Scientist: How does a nanobody grip a surface that mixes acidic and basic side chains with exposed backbone, all of which water already solvates well? The target is the C-terminal sensor domain of a DeoR-like transcriptional repressor from Eubacteriales.

Target sequence: MSRFHYDKAFFGASAVDASFGASATREIEAAVKRCVYANVEESYLLADHTKFGKKNLIKYNDVSEYQLIFTDEELETEQKNKVIRQGGRFCE

Starting nanobody: QVQLVESGGGVVQAGGSLRLSCAASGSTFRIIRLAWYRQAPGNVRRLVAAIYGLDGMINYEDSVRGRFTISRDNAENTVSLQMNSLKPEDTAIYYCNVIARDTERGRLSNSWGQGTQVTVSS

The predicted pose of the binder on its target:
């Protein structure tokens, strides 16, 4: 994993909180995502509406650290605005 | 690692102007995002304005749109926030934030300034 290099990476997430960021339940999952994130030129978040407003134990990224966030049409405007106020940017 | 030096904060009368500046220094880097955030007492830190490195798009928080202007000077590696028509509600600590990738090492850097106080008196 530490020798892995990409121009772009698309990350899934199980929990995305506007203030806490993206988080995982297990340290190995968080560590892998941090390692990939550190070694790519551009990173993107893919998370449907069910993943927002949730926190797991181990943070691995701020929402502002992704070039773009892709979500579905069902994400509530309030949840979206919370992420934007913390510096996240959604794909239009 | 990117080091940030902020300047330009202070006390100003309502309706006045201030210009904040943030100089980024360190190793050679590619900018992913430049931003100013602010934090009023008792509140969370929130985005004021950003320039996105992906496409150069600029975004402003609604309450400052038309009054504040974010700009960058690539030659001097600075980001500035021109704040006009200041209101007491703009009183906050303003933070410079730079997300960049070190071109020599390829590592991501998410750097914050120490903050500069802006106080707008009525």
């Amino acid at each position: 994993m530490s020798r892995f290099h990409y121009d772009k990476a698309f990350f899934g997430a199980s929990a995305v909180d506007a203030s806490f960021g993206a988080s995982a339940t297990r340290e190995i999952e968080a560590a892998v995502k941090r390692c990939v994130y550190a070694n790519v030129e551009e990173s993107y978040l893919l998370a449907d509406h069910t993943k927002f407003g949730k926190k797991n134990l181990i943070k691995y990224n701020d929402v502002s650290e992704y070039q773009l966030i892709f979500t579905d049409e069902e994400l509530e405007t309030e949840q979206k605005n919370k992420v934007i106020r913390q510096g996240g940017r959604f794909c239009e | 690692q990117v080091q940030l030096v902020e300047s330009g904060g202070g006390v100003v009368q309502a309706g006045g102007s201030l210009r904040l500046s943030c100089a980024a220094s360190g190793s050679t880097f590619r900018i992913i995002r430049l931003a100013w955030y602010r934090q009023a007492p008792g509140n969370v830190r929130r985005l004021v304005a950003a320039i996105y490195g992906l496409d150069g798009m600029i975004n402003y928080e609604d309450s400052v749109r038309g009054r504040f202007t974010i700009s960058r000077d690539n030659a001097e590696n600075t980001v500035s926030l021109q704040m006009n028509s200041l209101k007491p509600e703009d009183t906050a600590i303003y933070y410079c934030n730079v997300i960049a990738r070190d071109t020599e090492r390829g590592r991501l850097s998410n750097s914050w300034g120490q903050g500069t106080q802006v106080t707008v008196s009525s």

Colleague: Its contacts must repay the cost of displacing that water. Every structure and binding effect discussed here is computed rather than measured. Numbering is sequential along each chain, not by antibody convention, and each trial edits the working design, the best so far.

Scientist: Take R101T in CDR3. Binder R101 rests against target V40 and E41 and hydrogen-bonds to the V40 backbone. Would the variant be preferred over the starting design?

Colleague: No, the start is predicted to bind better and stays. The variant has no reliable pose, but threonine is probably too short to reach those partners.

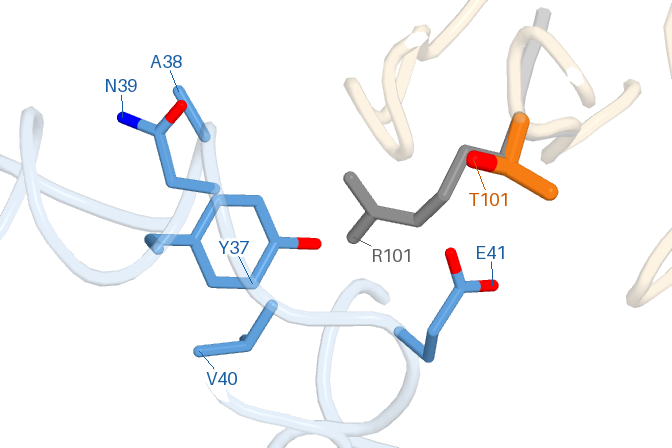
R101T is overlaid on the earlier pose, with the old side chain gray, the new one orange and target residues Y37 to E41 blue. Here and below, any dashes link polar atoms that lie close in one sampled model; the text goes by what most predictions agree on, which may be fewer bonds.

Scientist: Binder D55 in CDR2 forms a salt bridge with target R89, while G106 in CDR3 grazes target A38. Where does D55Y with G106R land relative to the working design?

Colleague: Far below it in the predictions, with no dependable pose. Losing the bridge or the flexible glycine could be responsible.

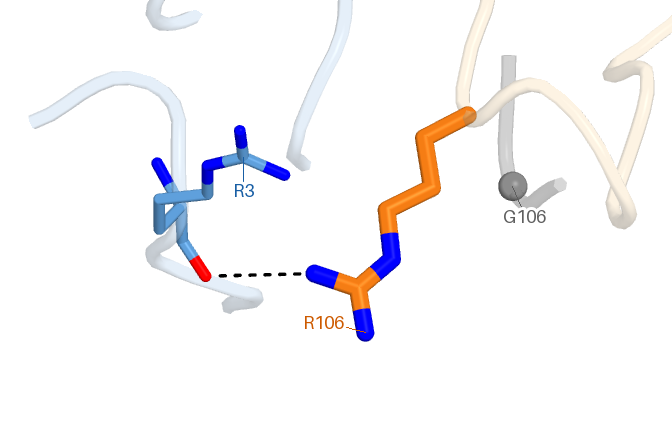
G106R is shown with target R3.

Scientist: In CDR1, R30 forms a salt bridge with target E41, and I32 brushes target E41 and Q67. Does the nanobody bind more tightly with R30N and I32Y?

Colleague: Yes, predicted binding is tighter, and both edits carry forward. N30 has no stable contact and binder R101 stops packing against E41, but Y32 lies against that glutamate and hydrogen-bonds to its side chain and backbone. That plausibly outweighs the lost bridge, though neither edit is isolated.

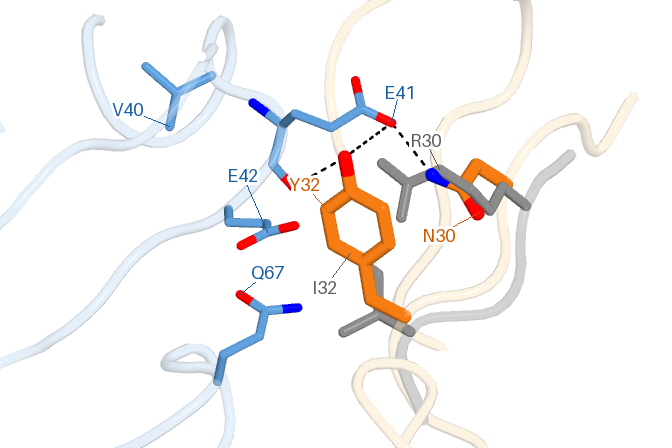
I32Y and R30N are shown with target V40, E41, E42 and Q67.

Scientist: R33 in CDR1 sits against target G87 and hydrogen-bonds to its backbone. Is binding impaired by R33S?

Colleague: Yes, severely, by prediction, so R33 stays. No trustworthy pose emerges; serine presumably cannot span the distance to that backbone.

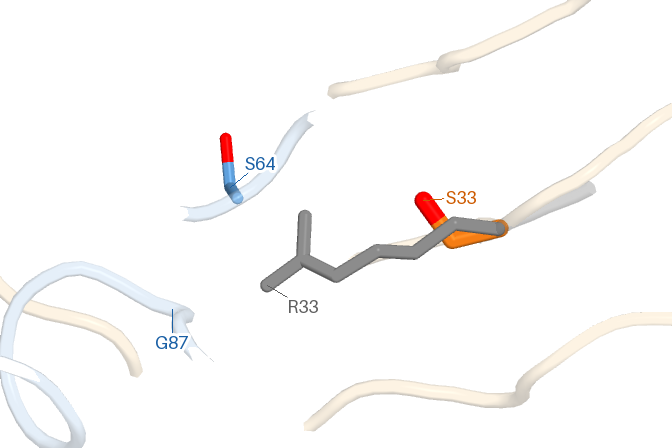
R33S is overlaid on the earlier pose beside target S64 and G87.

Scientist: Binder N30 has no regular partner, and Y32 holds target E41. What happens to binding with N30T and Y32V?

Colleague: It is expected to deteriorate, so both are dropped. T30 remains unengaged, V32 only skims target Q67, and binder L54 loses target L68. The likely cost is tyrosine's ring and hydroxyl, which valine cannot replace.

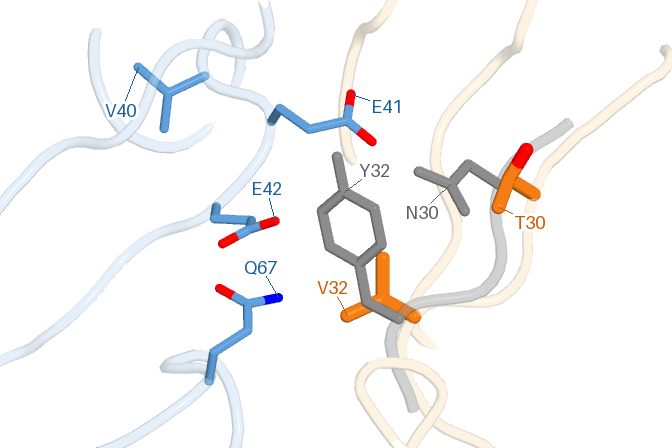
Y32V and N30T appear with target V40, E41, E42 and Q67.

Scientist: L54 in CDR2 leans on target Q67 and L68. Would L54R be preferred?

Colleague: No, the working design has better modelled binding. R54 lies against target E42 and forms a salt bridge, but the pose shifts. The new ion pair may not repay disturbing the wider fit.

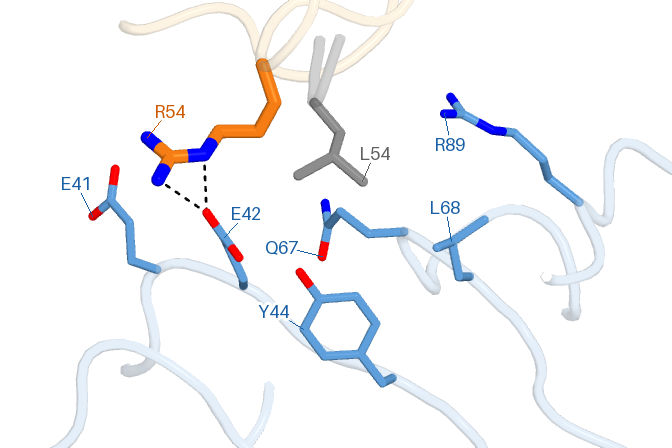
L54R appears among target E42, Q67, L68 and R89.

Scientist: N110 in CDR3 hydrogen-bonds to target D62 and E65 and packs against the latter. Where does N110Y land?

Colleague: Far below the working design in computed binding. Its pose is uncertain, but a bulky ring probably cannot fit where a small amide serves two carboxylates.

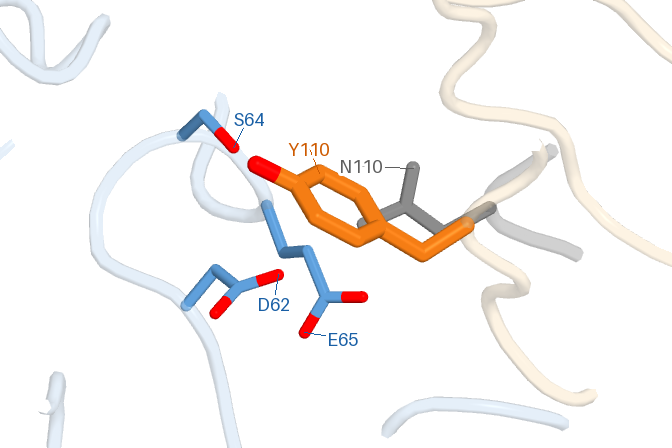
N110Y is overlaid on the earlier pose near target D62, S64 and E65.

Scientist: Y52 in CDR2 rests on target R89. Does the Y52W variant bind more tightly?

Colleague: Yes, it is predicted to, and becomes the working design. W52 touches both target Q67 and R89, suggesting that the broader ring covers more of their side chains. Binder L54 also trades target L68 for E42.

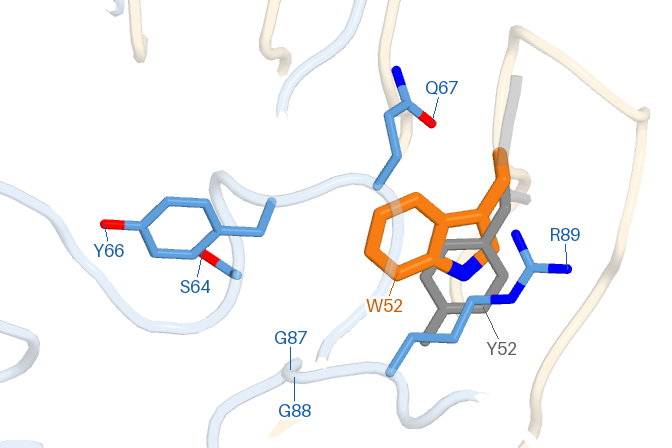
Y52W is shown with target residues including Y66, Q67 and R89.

Scientist: Binder D55 pairs with target R89, and N110 bonds to target D62 and E65. Is binding impaired by D55E with N110P?

Colleague: Yes, predicted binding falls sharply, and neither is kept. No reliable pose results. Proline cannot donate hydrogen bonds and constrains the backbone, while glutamate moves the charge outward; either could hurt.

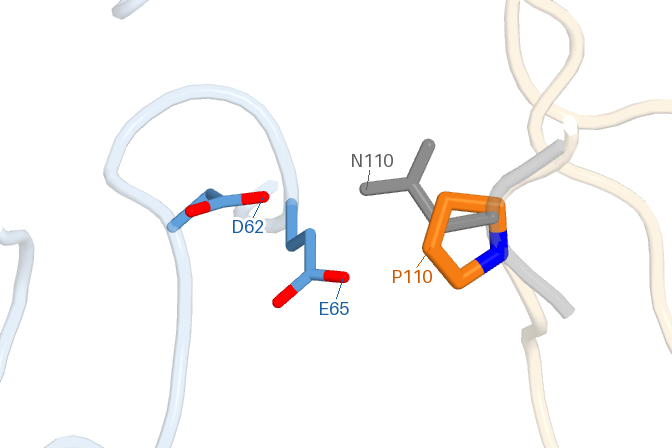
N110P is overlaid on the earlier pose beside target D62 and E65.

Scientist: Binder N59 in CDR2 just grazes target R89, the salt-bridge partner of D55. What happens with D55Y and N59Q?

Colleague: Binding is expected to deteriorate greatly, so both are dropped. Y55 has no lasting contact, and Q59 merely brushes target I84, G88 and R89. Every variant replacing D55 fares badly, suggesting that its bridge matters, but each carries a second edit.

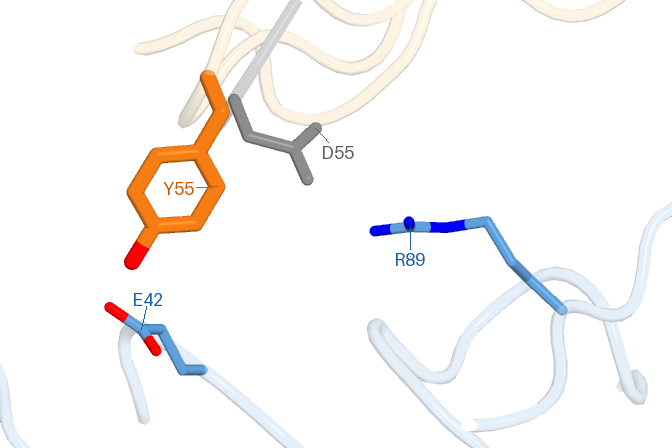
D55Y appears with target E42 and R89.

Scientist: Binder L54 touches target E42 and Q67, and L108 in CDR3 rests on target Y37. Would L54Y with L108I be preferred?

Colleague: No, the working design is predicted to bind far better. Without a credible pose, the contacts cannot tell us whether tyrosine's bulk or isoleucine's branching is responsible.

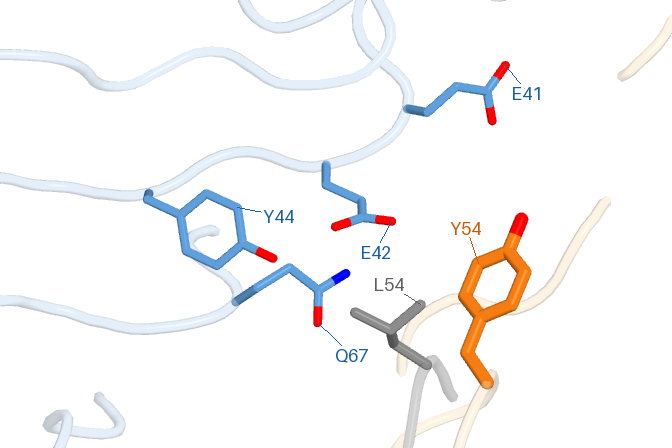
L54Y is overlaid on the earlier pose near target E41, E42, Y44 and Q67.

Scientist: L108K alone replaces that same leucine against target Y37. Where does it land?

Colleague: Above the working design in the predictions, so it carries forward. K108 packs against target Y37 and A38, hydrogen-bonds to target S43 and the Y37 and V40 backbones, and pairs its own backbone with that of A38. Binder N30 and Y32 also gain hydrogen bonds to target E41. Lysine seems to suit the site because its hydrocarbon stem preserves packing while its amine reaches oxygen atoms.

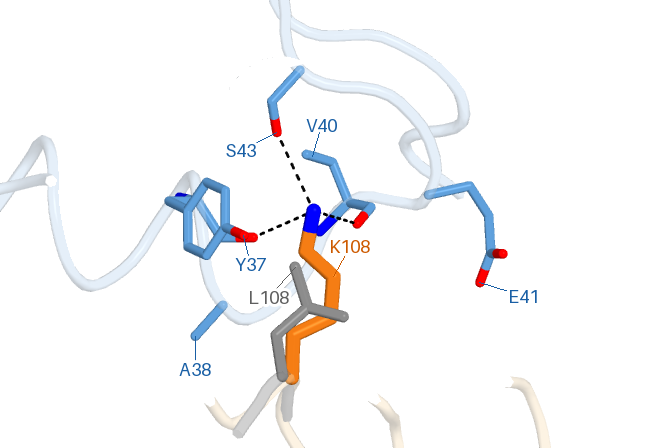
L108K is shown with target Y37, A38, V40, E41 and S43.

Scientist: R105 in CDR3 has no persistent target contact. Does R105M tighten binding?

Colleague: No, modelled binding is essentially unchanged, so R105 stays. Methionine is equally unengaged, which probably explains the tie, although binder N30 loses its bond to target E41.

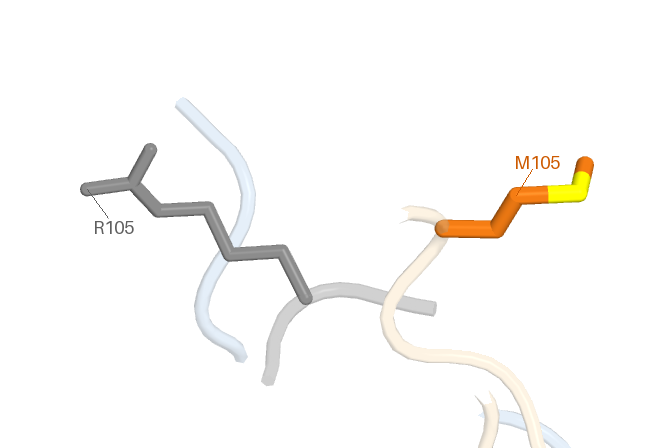
R105M is shown with the old binder overlaid on the new pose and no target residue close enough to draw.

Scientist: R107 in CDR3 lies against target A38. Is binding impaired by R107Y?

Colleague: No, it is preserved in the prediction, but the edit is not adopted. Tyrosine also lies against A38, so that contact apparently needs no charge. Binder N30 again loses its hydrogen bond.

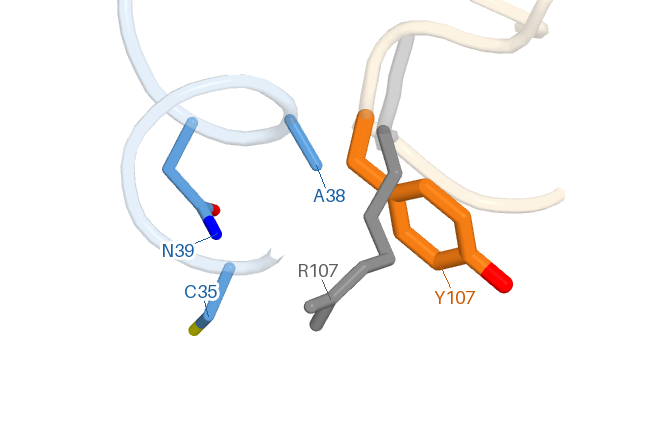
R107Y appears beside target C35, A38 and N39.

Scientist: Binder Y32 packs and hydrogen-bonds with target E41, while I99 in CDR3 touches target E65. What happens with Y32L and I99R?

Colleague: Binding is expected to deteriorate, so neither stays. R99 forms salt bridges with target D62 and E65 and a hydrogen bond to target S64. However, L32 disengages, binder N30 loses E41, and target A38 loses both its packing with binder R107 and its backbone bond with K108. Those losses seem to outweigh the new ion pairs, though the edits cannot be separated.

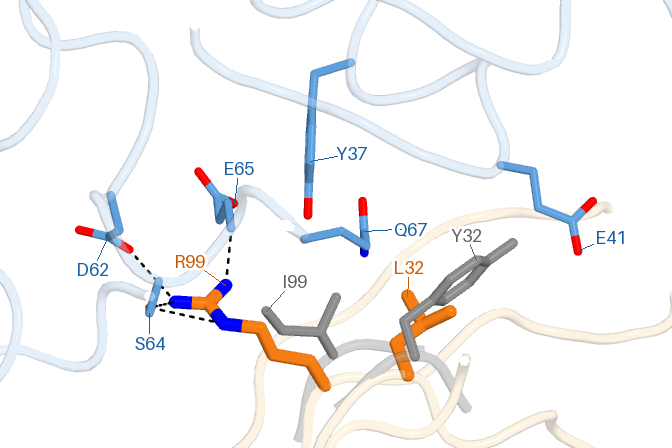
I99R and Y32L are shown with target residues including E41, D62, S64 and E65.

Scientist: Binder L54 contacts target E42 and Q67, and R101 now forms a salt bridge with target E41. Would L54N with R101K be preferred over the working design?

Colleague: No; neither design is predicted to bind better, so nothing changes. N54 retains only Q67, K101 keeps the bridge, and binder N30 loses its bond. Lysine plausibly supplies enough reach and charge to stand in for arginine.

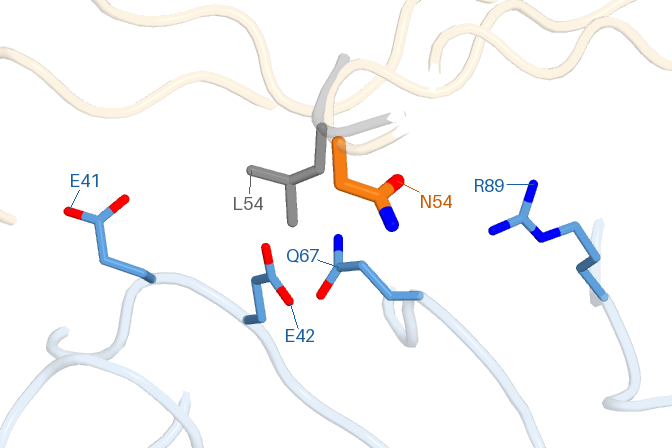
L54N appears with target E41, E42, Q67 and R89.

Scientist: Binder N59 makes only glancing contact with target R89. Where does N59S land?

Colleague: On par in computed binding, so N59 remains. Serine has no consistent contact, suggesting that the original one contributes little.

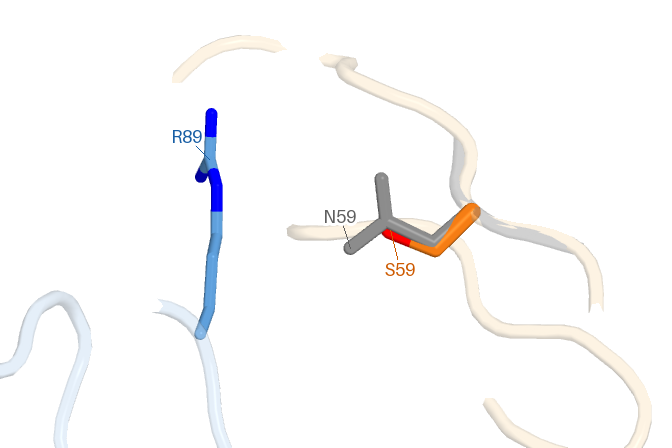
N59S is shown beside target R89.

Scientist: Binder W52 spans target Q67 and R89. Does the W52L variant bind more tightly?

Colleague: No, predicted binding is weaker, and W52 stays. Leucine reaches only R89, as tyrosine does, supporting the idea that tryptophan helps by covering both.

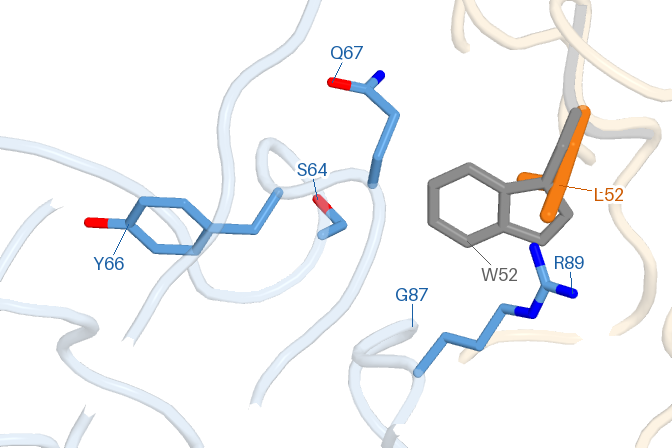
W52L appears with target S64, Y66, Q67, G87 and R89.

Scientist: Which design is best overall?

Colleague: The one carrying R30N, I32Y, Y52W and L108K. It is predicted to bind far better than the start, with a confidently modelled interface.

Final nanobody: QVQLVESGGGVVQAGGSLRLSCAASGSTFNIYRLAWYRQAPGNVRRLVAAIWGLDGMINYEDSVRGRFTISRDNAENTVSLQMNSLKPEDTAIYYCNVIARDTERGRKSNSWGQGTQVTVSS

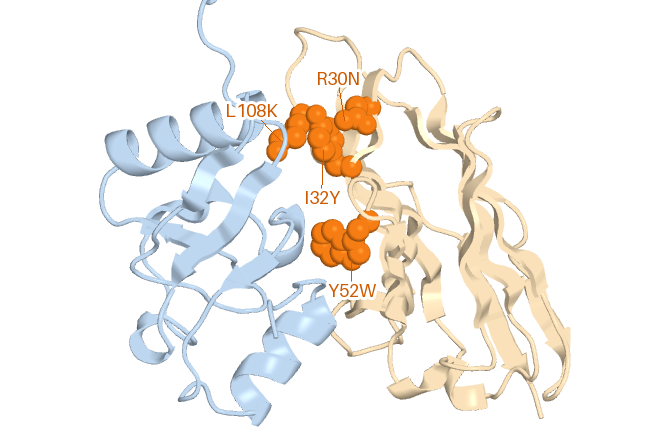
The whole final complex shows the target in pale blue and the binder in pale orange, with side chains that differ from the start as orange spheres.

Scientist: So what does this target want from a binder?

Colleague: The predictions favor side chains that combine packing with hydrogen bonding: tyrosine at binder position 32 against target E41, and lysine at 108 against the backbone around target Y37. They also favor tryptophan at 52 across target Q67 and R89, arginine at 33 reaching target G87, a long cation at 101 near E41, and compact asparagine at 110 beside target D62 and E65. Aspartate at 55 is probably worth keeping for R89, though that evidence comes from paired edits. Binder framework residues Y37 and R45 to L47 contact target R85 to G87 but remain untested.

Binder positions 59, 105 and 107 tolerate the single edits tried, and 54 accepts asparagine alongside R101K. The predictions argue against short side chains at 33 and 101, a bulky ring at 110, and new salt bridges that come at the expense of the existing fit.